The target is the Cwf19-like C-terminal domain-containing protein from Rhabditomorpha.

Target sequence: MYTRETERNKTKMPSQRMTKSSCFDVVLLVVERNSENDDKYAPGCPRNQERCDDGPRNKQPVGPCWFCLSNVDAEKHLVVAIGTHCYAAMPKGPLTEDHVMVLSVGHIQSQVAAPVEVRDEIEKFKNAFTLMANKQGKALVTFERNFRTQHLQVQMVMVDKSSTKALKSSFTSAAACAGFELVTMGPDENLLDMVNEGCPYFVAELPDGSKLFTRNMKGFPLQFGREVLASTPILDCEDKVDWKSCVLAKEEETELVNKLKADFKPFDFTADDDSD

Starting minibinder sequence: MSSFLNSLSPADRAELEAFYRKNKRILKEIMKDDDPDSPETREILRALAARQAEFFARLEARQQ

Modelled complex:
Amino acid sequence: MYTRETERNKTKMPSQRMTKSSCFDVVLLVVERNSENDDKYAPGCPRNQERCDDGPRNKQPVGPCWFCLSNVDAEKHLVVAIGTHCYAAMPKGPLTEDHVMVLSVGHIQSQVAAPVEVRDEIEKFKNAFTLMANKQGKALVTFERNFRTQHLQVQMVMVDKSSTKALKSSFTSAAACAGFELVTMGPDENLLDMVNEGCPYFVAELPDGSKLFTRNMKGFPLQFGREVLASTPILDCEDKVDWKSCVLAKEEETELVNKLKADFKPFDFTADDDSD
Amino acid sequence: MSSFLNSLSPADRAELEAFYRKNKRILKEIMKDDDPDSPETREILRALAARQAEFFARLEARQQ
Repeated sequence: MYTRETERNKTKMPSQRMTKSSCFDVVLLVVERNSENDDKYAPGCPRNQERCDDGPRNKQPVGPCWFCLSNVDAEKHLVVAIGTHCYAAMPKGPLTEDHVMVLSVGHIQSQVAAPVEVRDEIEKFKNAFTLMANKQGKALVTFERNFRTQHLQVQMVMVDKSSTKALKSSFTSAAACAGFELVTMGPDENLLDMVNEGCPYFVAELPDGSKLFTRNMKGFPLQFGREVLASTPILDCEDKVDWKSCVLAKEEETELVNKLKADFKPFDFTADDDSD
Repeated sequence: MSSFLNSLSPADRAELEAFYRKNKRILKEIMKDDDPDSPETREILRALAARQAEFFARLEARQQ
């Protein structure tokens, strides 16, 4: 269920040149110069425009939304935890055995479109999964792709701590090879100040708390976050970039989710459910 | 839609919170079921979706 948007977006992605060594050489030179000239408001949807031409506008489901928990066809065996405003679930075709997404319970397009209660609960999940990752010698990387999305989903992937030093360069080099620049968000900047509701964006948060951002999503690689994290030296599982190539049987998914629930239980703030 | 939700009065925010808490309880009970695809569960989920749409429509209208 969680992969329907990714599949649709994959079929629209243009051909990309991705020769890592040649792109790497050019990208390092260009990225350093652009970073030094620091233009955080690269071409794309302007901050003060009411909406983008390509931005979704509908707050209600148009047809079935596969990410709404009320959808009778949703694959509920993938659900890890249910909070008041958000829930955590394993995606179809997970990158790792502990790969999760955090999604709003309500039909909300993106973090920028979300009310404060949803954003706060996303942070609670982020913190809880960070603690879980740390216990296992891992660190949490999160990313959100908001481009023609029906429903908010924040991908949360745990990587070995030994790989964390390469994360920023892996993201920035991959973006540059695809013809895009990721801007590092400053300490007093937040996502709501960088993009208007309804406008597309990509954002990644690294274990050190730094965030990498772009509003320029036309032609942006459909599987960008997965491509970066699947690469060497991060997860080294490039055969899993396309989620369809690593879809698991329901029985295996159930076993992985049950293990993940058990690992998450000590950090699971949603178990503090209030009675009426 | 996000901006309307962020501008809610304290009373309306409390009502929204209570609505979400009720939905959370219903969903957690459904997830305990060994057969979540039963006709009873599907009807509960369909009713939940309809109730959610009505709730937000009323809340939105109240803010005009």

Every interface described here is a computer model, and every effect on binding is predicted from such models rather than measured.

We begin with D33A, in the loop between the binder's two helices, and the design ranks higher than the starting sequence. Neither aspartate nor alanine holds a steady contact with the target. Elsewhere, binder Y20 gains packing against target V105, while binder S2 loses a backbone hydrogen bond to target A113. Removing the charge may act indirectly, but the contacts do not settle the cause. This design becomes the baseline, the best so far, on which further mutations are made.

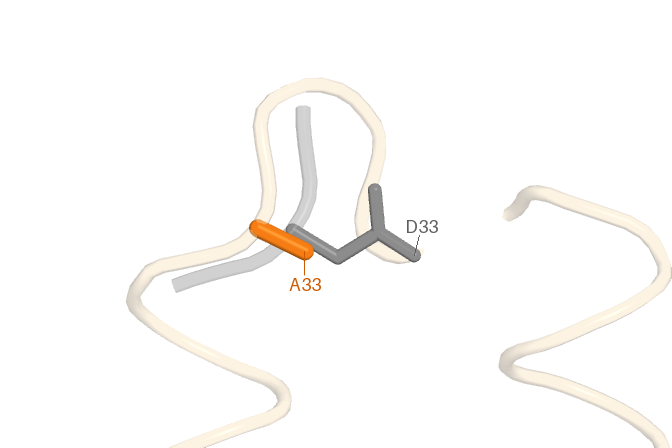
D33A is shown with no target residue near enough to draw; in the close-ups, old side chains are gray, new ones orange and target residues blue. Only one of the repeated predictions is pictured each time, with dashes for its possible hydrogen bonds; some don't hold up in repeat predictions, and the text doesn't count them.

L27Y, in helix 1, brings a large predicted gain. Leucine packs only against target L69. Tyrosine keeps that contact, extends to target S70 and I82, and forms a hydrogen bond with the S70 backbone. The broad ring probably covers hydrophobic surface that leucine leaves exposed, enough to outweigh the packing lost at binder Y20 and L48. Y27 joins the baseline.

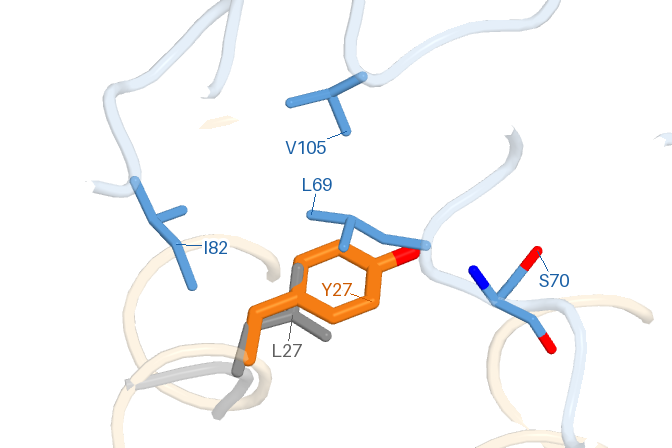
L27Y is shown with target L69, S70, I82 and V105.

With R42L, L45F and E60V, all in helix 2, computed binding goes down sharply. Binder R42 makes a salt bridge with target D73 and a hydrogen bond to the backbone of target V72; leucine can do neither and retains only packing on V72. At position 45, phenylalanine keeps target K76 but loses S70 and V72, and binder Y27 also loses its hold on S70. Position 60 makes no steady contact. Both 42 and 45 are plausible sources of the loss, and the baseline stays.

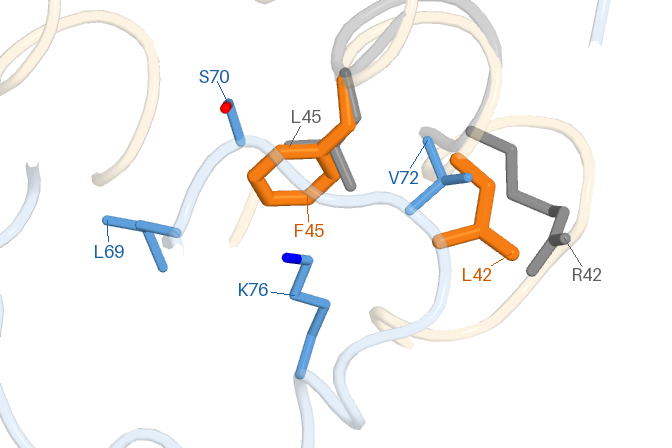
L45F and R42L are shown with target L69, S70, V72 and K76, with the old binder laid onto the new pose.

L5R, in the binder's N-terminal loop, is computed to be unfavorable. Leucine rests on the nonpolar ring of target P115. Arginine instead packs against target V112 and hydrogen bonds to its backbone. A polar bond at an exposed site competes with water, so it may be poor compensation for a hydrophobic contact. L5 is retained.

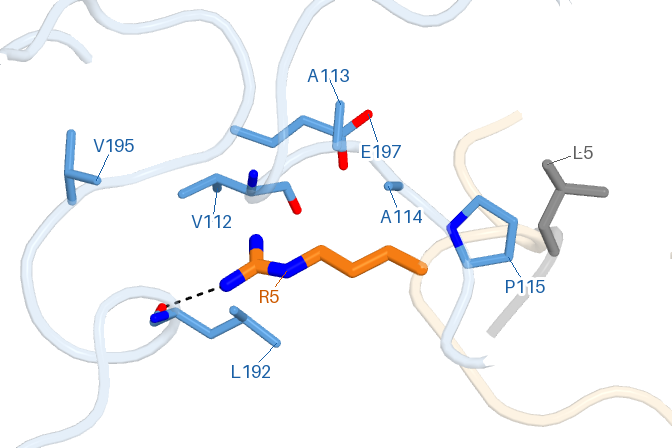
L5R is shown near target V112, P115 and E197, with the old binder laid onto the new pose.

The next design combines L16R, M31Y and E60R, and predicted binding is essentially unchanged. In helix 1, arginine 16 reaches target P115, where leucine has no steady contact. Tyrosine 31 adds target L69 to the K76, V79 and I82 contacts that methionine already makes. Position 60 remains off the interface. More contact does not automatically mean a higher rank, and none of these mutations is kept.

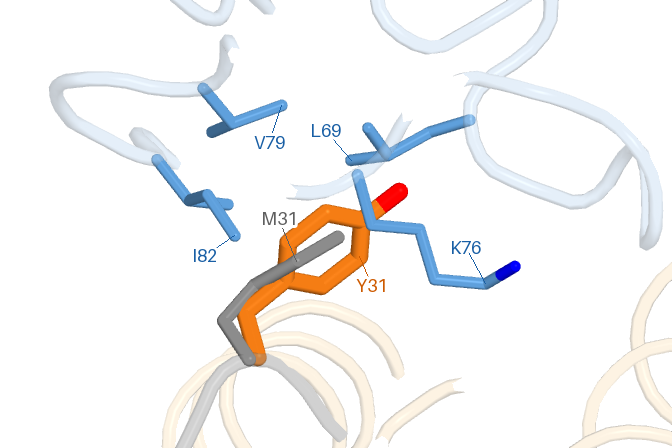
M31Y is shown with target L69, K76, V79 and I82.

M31Y alone also ranks about level with the baseline. The tyrosine covers the same target residues as in the previous design, this time with a hydrogen bond to the L69 backbone. This largely hydrophobic patch appears to accept a flexible methionine and an aromatic ring about equally well. The baseline keeps M31.

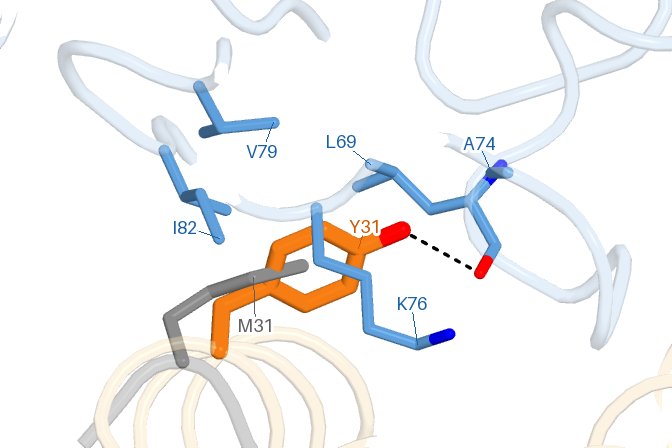
M31Y is shown among target L69, A74, K76, V79 and I82.

Together, S2R, Y27L, M31Y and E60R give a predicted loss. Returning to leucine at 27 gives up packing on target S70 and I82, along with the S70 hydrogen bond. Position 2 only grazes target E197 with either side chain, and M31Y and E60R have already appeared in a neutral design. Given the earlier effect of L27Y alone, its reversal is the likeliest cause. The baseline is unaltered.

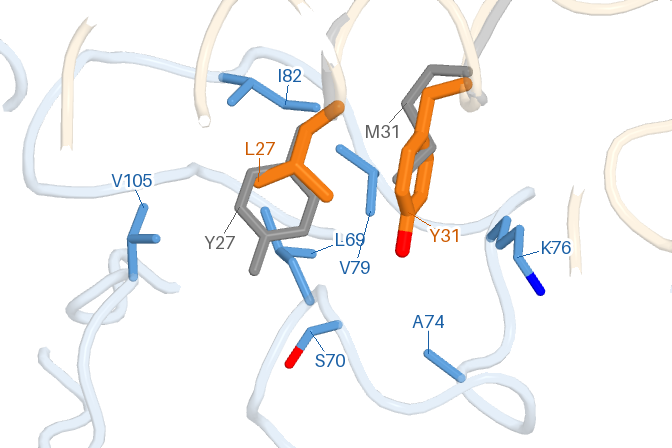
M31Y and Y27L are shown near target L69, S70, K76, V79 and I82.

Predicted binding is improved by the combination of S7R, E17V, M31Y and A49G. In helix 1, valine 17 trades glutamate's hydrogen bond with target H85 for packing on target E117, removing a negative charge near that acidic residue. Tyrosine 31 again bonds to the target L69 backbone, while positions 7 and 49 make little or no contact.

The surroundings shift too: binder N6, L16 and Y20 gain contacts with target V112, P115 and V105, respectively, while binder Y27 loses its hydrogen bond and K24 its packing on target I82. Relief of charge repulsion is a reasonable guess, but E17V is not isolated. All four mutations enter the baseline.

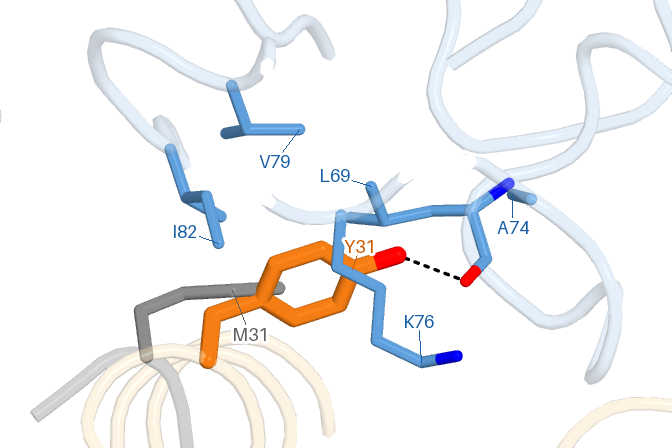
M31Y is shown beside target L69, A74, K76, V79 and I82.

A design carrying L16I, P36S, L45R and R46K ranks far lower. It yields no reliable bound arrangement, so we can reason only from the old contacts. Binder L16 packs on target P115, loop residue P36 on target K76, and L45 on target S70 and V72; binder R46 hardly reaches V72. Placing a long, charged arginine at the packing position 45 is one suspect among several. The set is discarded.

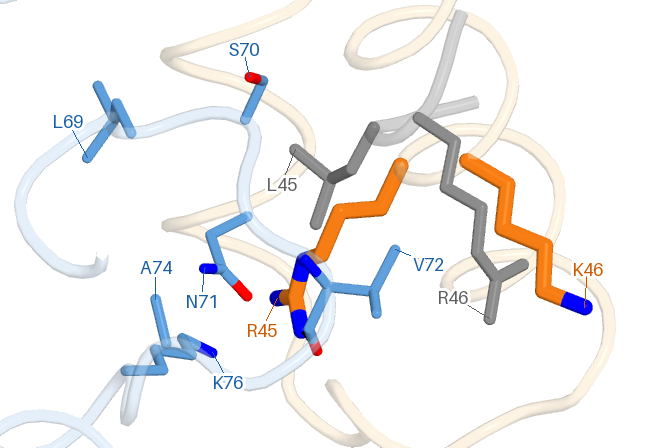
L45R and R46K are shown near target S70, V72 and K76.

Computed binding goes down with L45V alone. Valine still meets target S70 and V72, so the contact partners do not explain the drop. Its shorter side chain may fill the space less well, and a beta-branched residue is generally less suited to a helix than leucine. L45 stays.

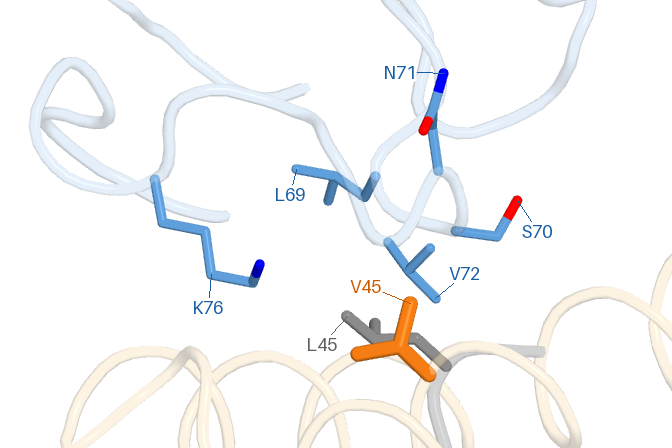
L45V is shown with target L69, S70, N71, V72 and K76.

L45F likewise ranks below the baseline. The ring keeps target S70 and V72 and adds K76, and binder Y27 regains its hydrogen bond. Farther away, however, binder N6, L16 and Y20 lose contacts with target V112, P115 and G106, respectively. The extra bulk may shift how the whole binder sits. With both a smaller and a larger hydrophobic residue faring worse, leucine seems the closest fit and is retained.

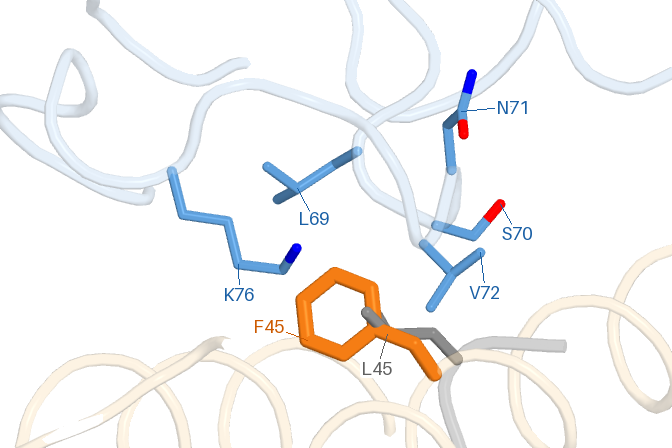
L45F is shown with target L69, S70, N71, V72 and K76.

M1R, L16R and E60R together produce a predicted gain. Arginine 16 replaces leucine's packing on target P115 with a salt bridge to target E117, and binder V17 picks up target H85 as binder Y20 releases it. Position 1 loses a backbone hydrogen bond with target E197, and arginine 60 has no steady partner.

Recall that L16R and E60R were part of a neutral design in which R16 formed no salt bridge. The binder then had glutamate at 17, so valine there may leave R16 freer to pair with the target. The salt bridge is a plausible source of the gain, though the mutations are not separated. All three are carried forward.

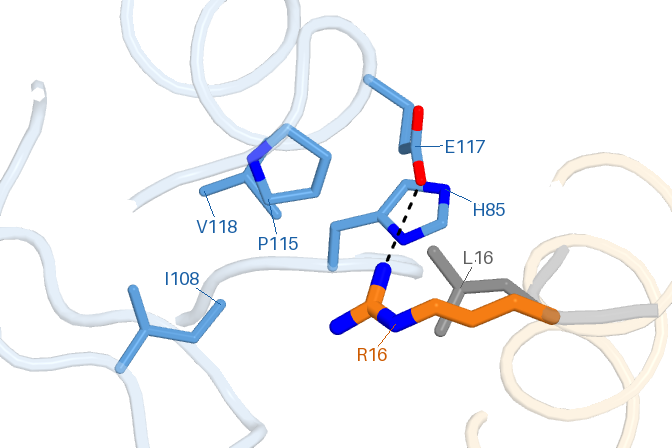
L16R is shown near target H85, P115 and E117.

The set R16E, Y31A, L45I and Q52Y is computed to be strongly unfavorable. The model cannot place this binder with confidence, leaving the new contacts unknown. R16E puts an acid where a base paired with target E117, and Y31A removes the ring lying on target L69, K76, V79 and I82. L45I alters a shape-sensitive position, while Q52Y enlarges a residue at the fringe of the interface. Any of these could contribute, and none is adopted.

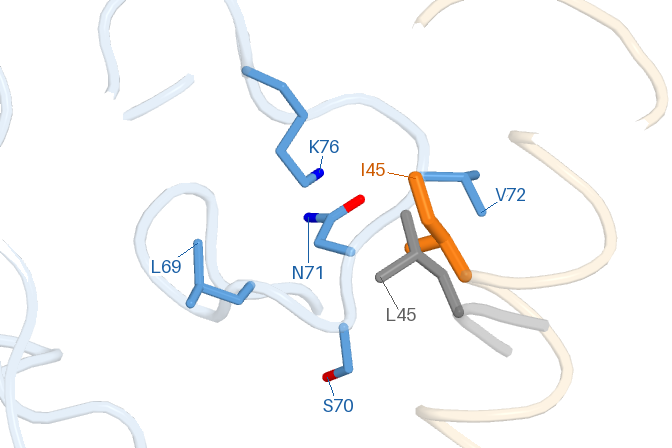
L45I is shown with target L69, S70, N71, V72 and K76.

F4M, R25K and F56M leave predicted binding about where it was. Position 4 only brushes target E197 before and after, position 25 loses a marginal contact with target D274, and position 56 has no steady contact. Conservative changes at such peripheral sites have little to disturb. The baseline stands.

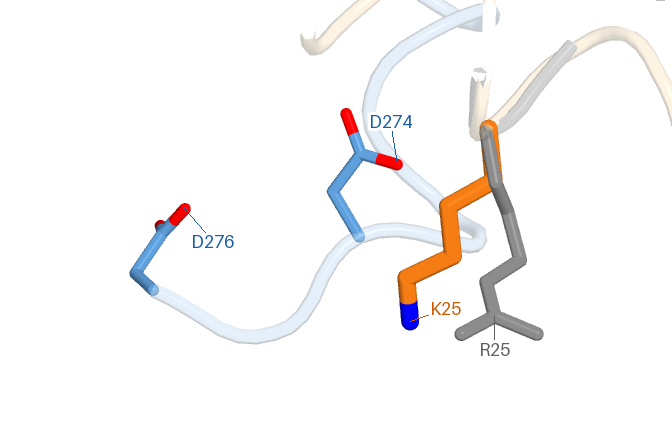
R25K is shown with target D274 and D276.

S2K makes no appreciable difference to the ranking. A lysine in the N-terminal loop could in principle pair with target E197, but like serine it scarcely reaches that residue. Opposite charges do not guarantee a salt bridge, particularly at a chain end that is likely to be mobile. S2 remains.

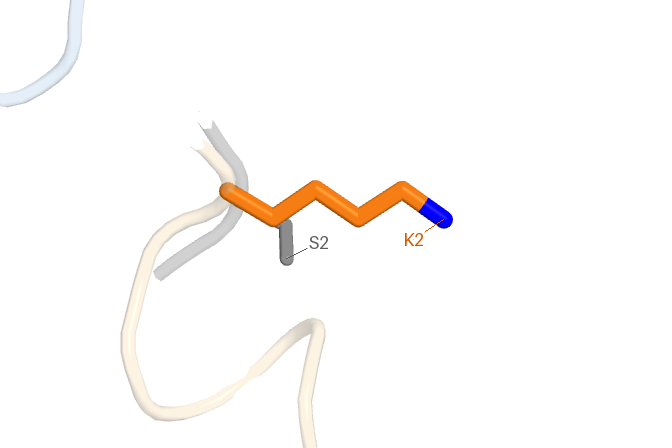
S2K is shown with no target residue close enough to draw.

For S2E, K24E, R25P and Y27F, computed binding holds roughly steady. Phenylalanine 27 covers the same target residues as tyrosine, L69, S70, I82 and V105, suggesting that the ring matters more than the hydroxyl. Glutamate 24 keeps packing on target G83 and T84 and exchanges a hydrogen bond to the T270 backbone for one to T84. Binder Y31 gains a bond to the target L69 backbone. Positions 2 and 25 remain peripheral, although proline usually strains a helix. Opposing effects could be cancelling, and the baseline is kept.

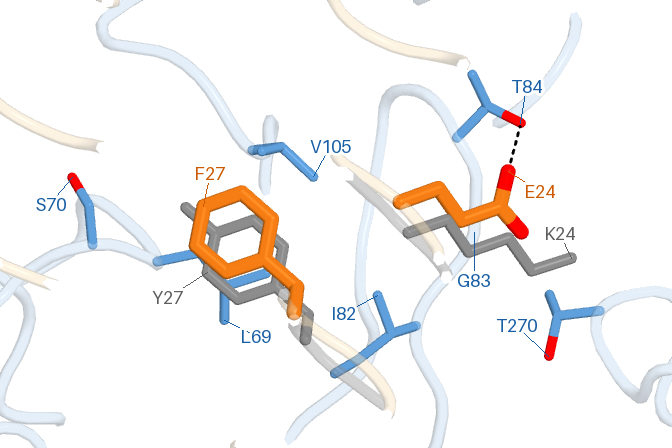
K24E and Y27F are shown near target L69, S70, I82, G83, T84 and T270.

R25K on its own is computed to be neutral. Lysine packs on target D276, whereas arginine just reaches D274. Binder R21 also gains D276, and binder R7 forms a salt bridge with target E197. These contacts with acidic loop residues may be too exposed or transient to add much. The baseline retains R25.

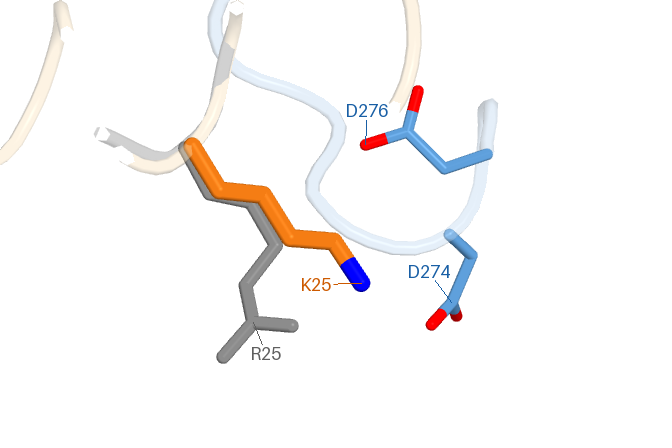
R25K is shown beside target D274 and D276.

A large predicted loss follows from S3T, F4D, Y27N and D37E. Asparagine 27 still touches target L69 and I82 but loses S70 and V105, putting a small polar group where the ring lay. Threonine 3 loses serine's packing and backbone hydrogen bond with target A113, and aspartate 4 brings a like charge close to target E197. In the loop between the helices, glutamate 37 fails to keep aspartate's salt bridge with target K76. Each change looks costly, so blame cannot be assigned to one, and all are dropped.

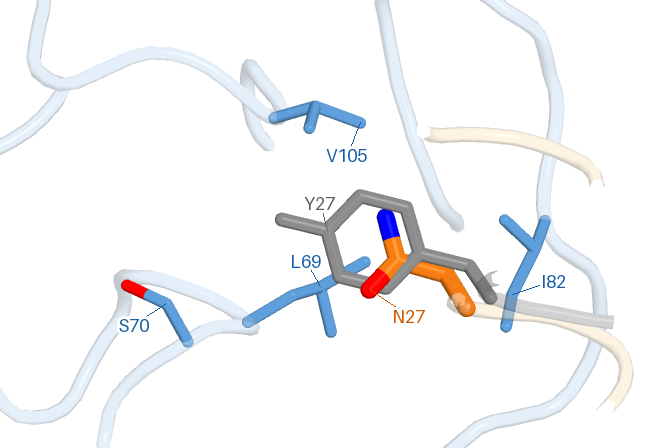
Y27N is shown with target L69, S70, I82 and V105.

The best design overall is therefore the baseline reached with M1R, L16R and E60R, which also carries S7R, E17V, L27Y, M31Y, D33A and A49G. It ranks far higher than the starting binder, and its interface is modelled with confidence.

Final sequence: RSSFLNRLSPADRAERVAFYRKNKRIYKEIYKADDPDSPETREILRALGARQAEFFARLRARQQ

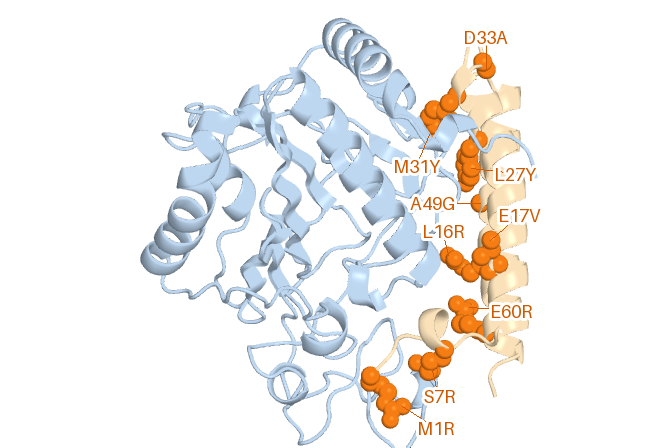
The final complex is shown with the target in pale blue, the binder in pale orange and side chains that differ from the start as orange spheres.

For this target, the predictions most clearly favor an aromatic ring at binder position 27, covering target L69, S70, I82 and V105. Tyrosine clearly outranks leucine, and phenylalanine appears tolerated. Beside it, binder position 31 takes methionine or tyrosine against target K76, V79 and I82. Binder position 45 prefers leucine, against target S70 and V72, over both valine and phenylalanine.

Around target P115 and E117, the predictions favor leucine over arginine at binder position 5. They also support, on the evidence of combined mutations only, arginine at 16 alongside an uncharged residue at 17. The best model further pairs binder R13 with target E117, R42 with target D73 and D37 with target K76, while binder S3, N6, K24 and K28 hydrogen bond to the target backbone. These contacts are reasonable to preserve, though none is tested alone.

The changes to avoid are loss of the ring at 27, resizing L45 and placing arginine at 5. Less certainly, the predictions disfavor alanine at 31, loss of the salt bridges at 37 and 42, and acids at 4 or 16, which face target E197 and E117. Binder positions 2, 25, 56 and 60 contribute little direct contact and appear to offer the most freedom.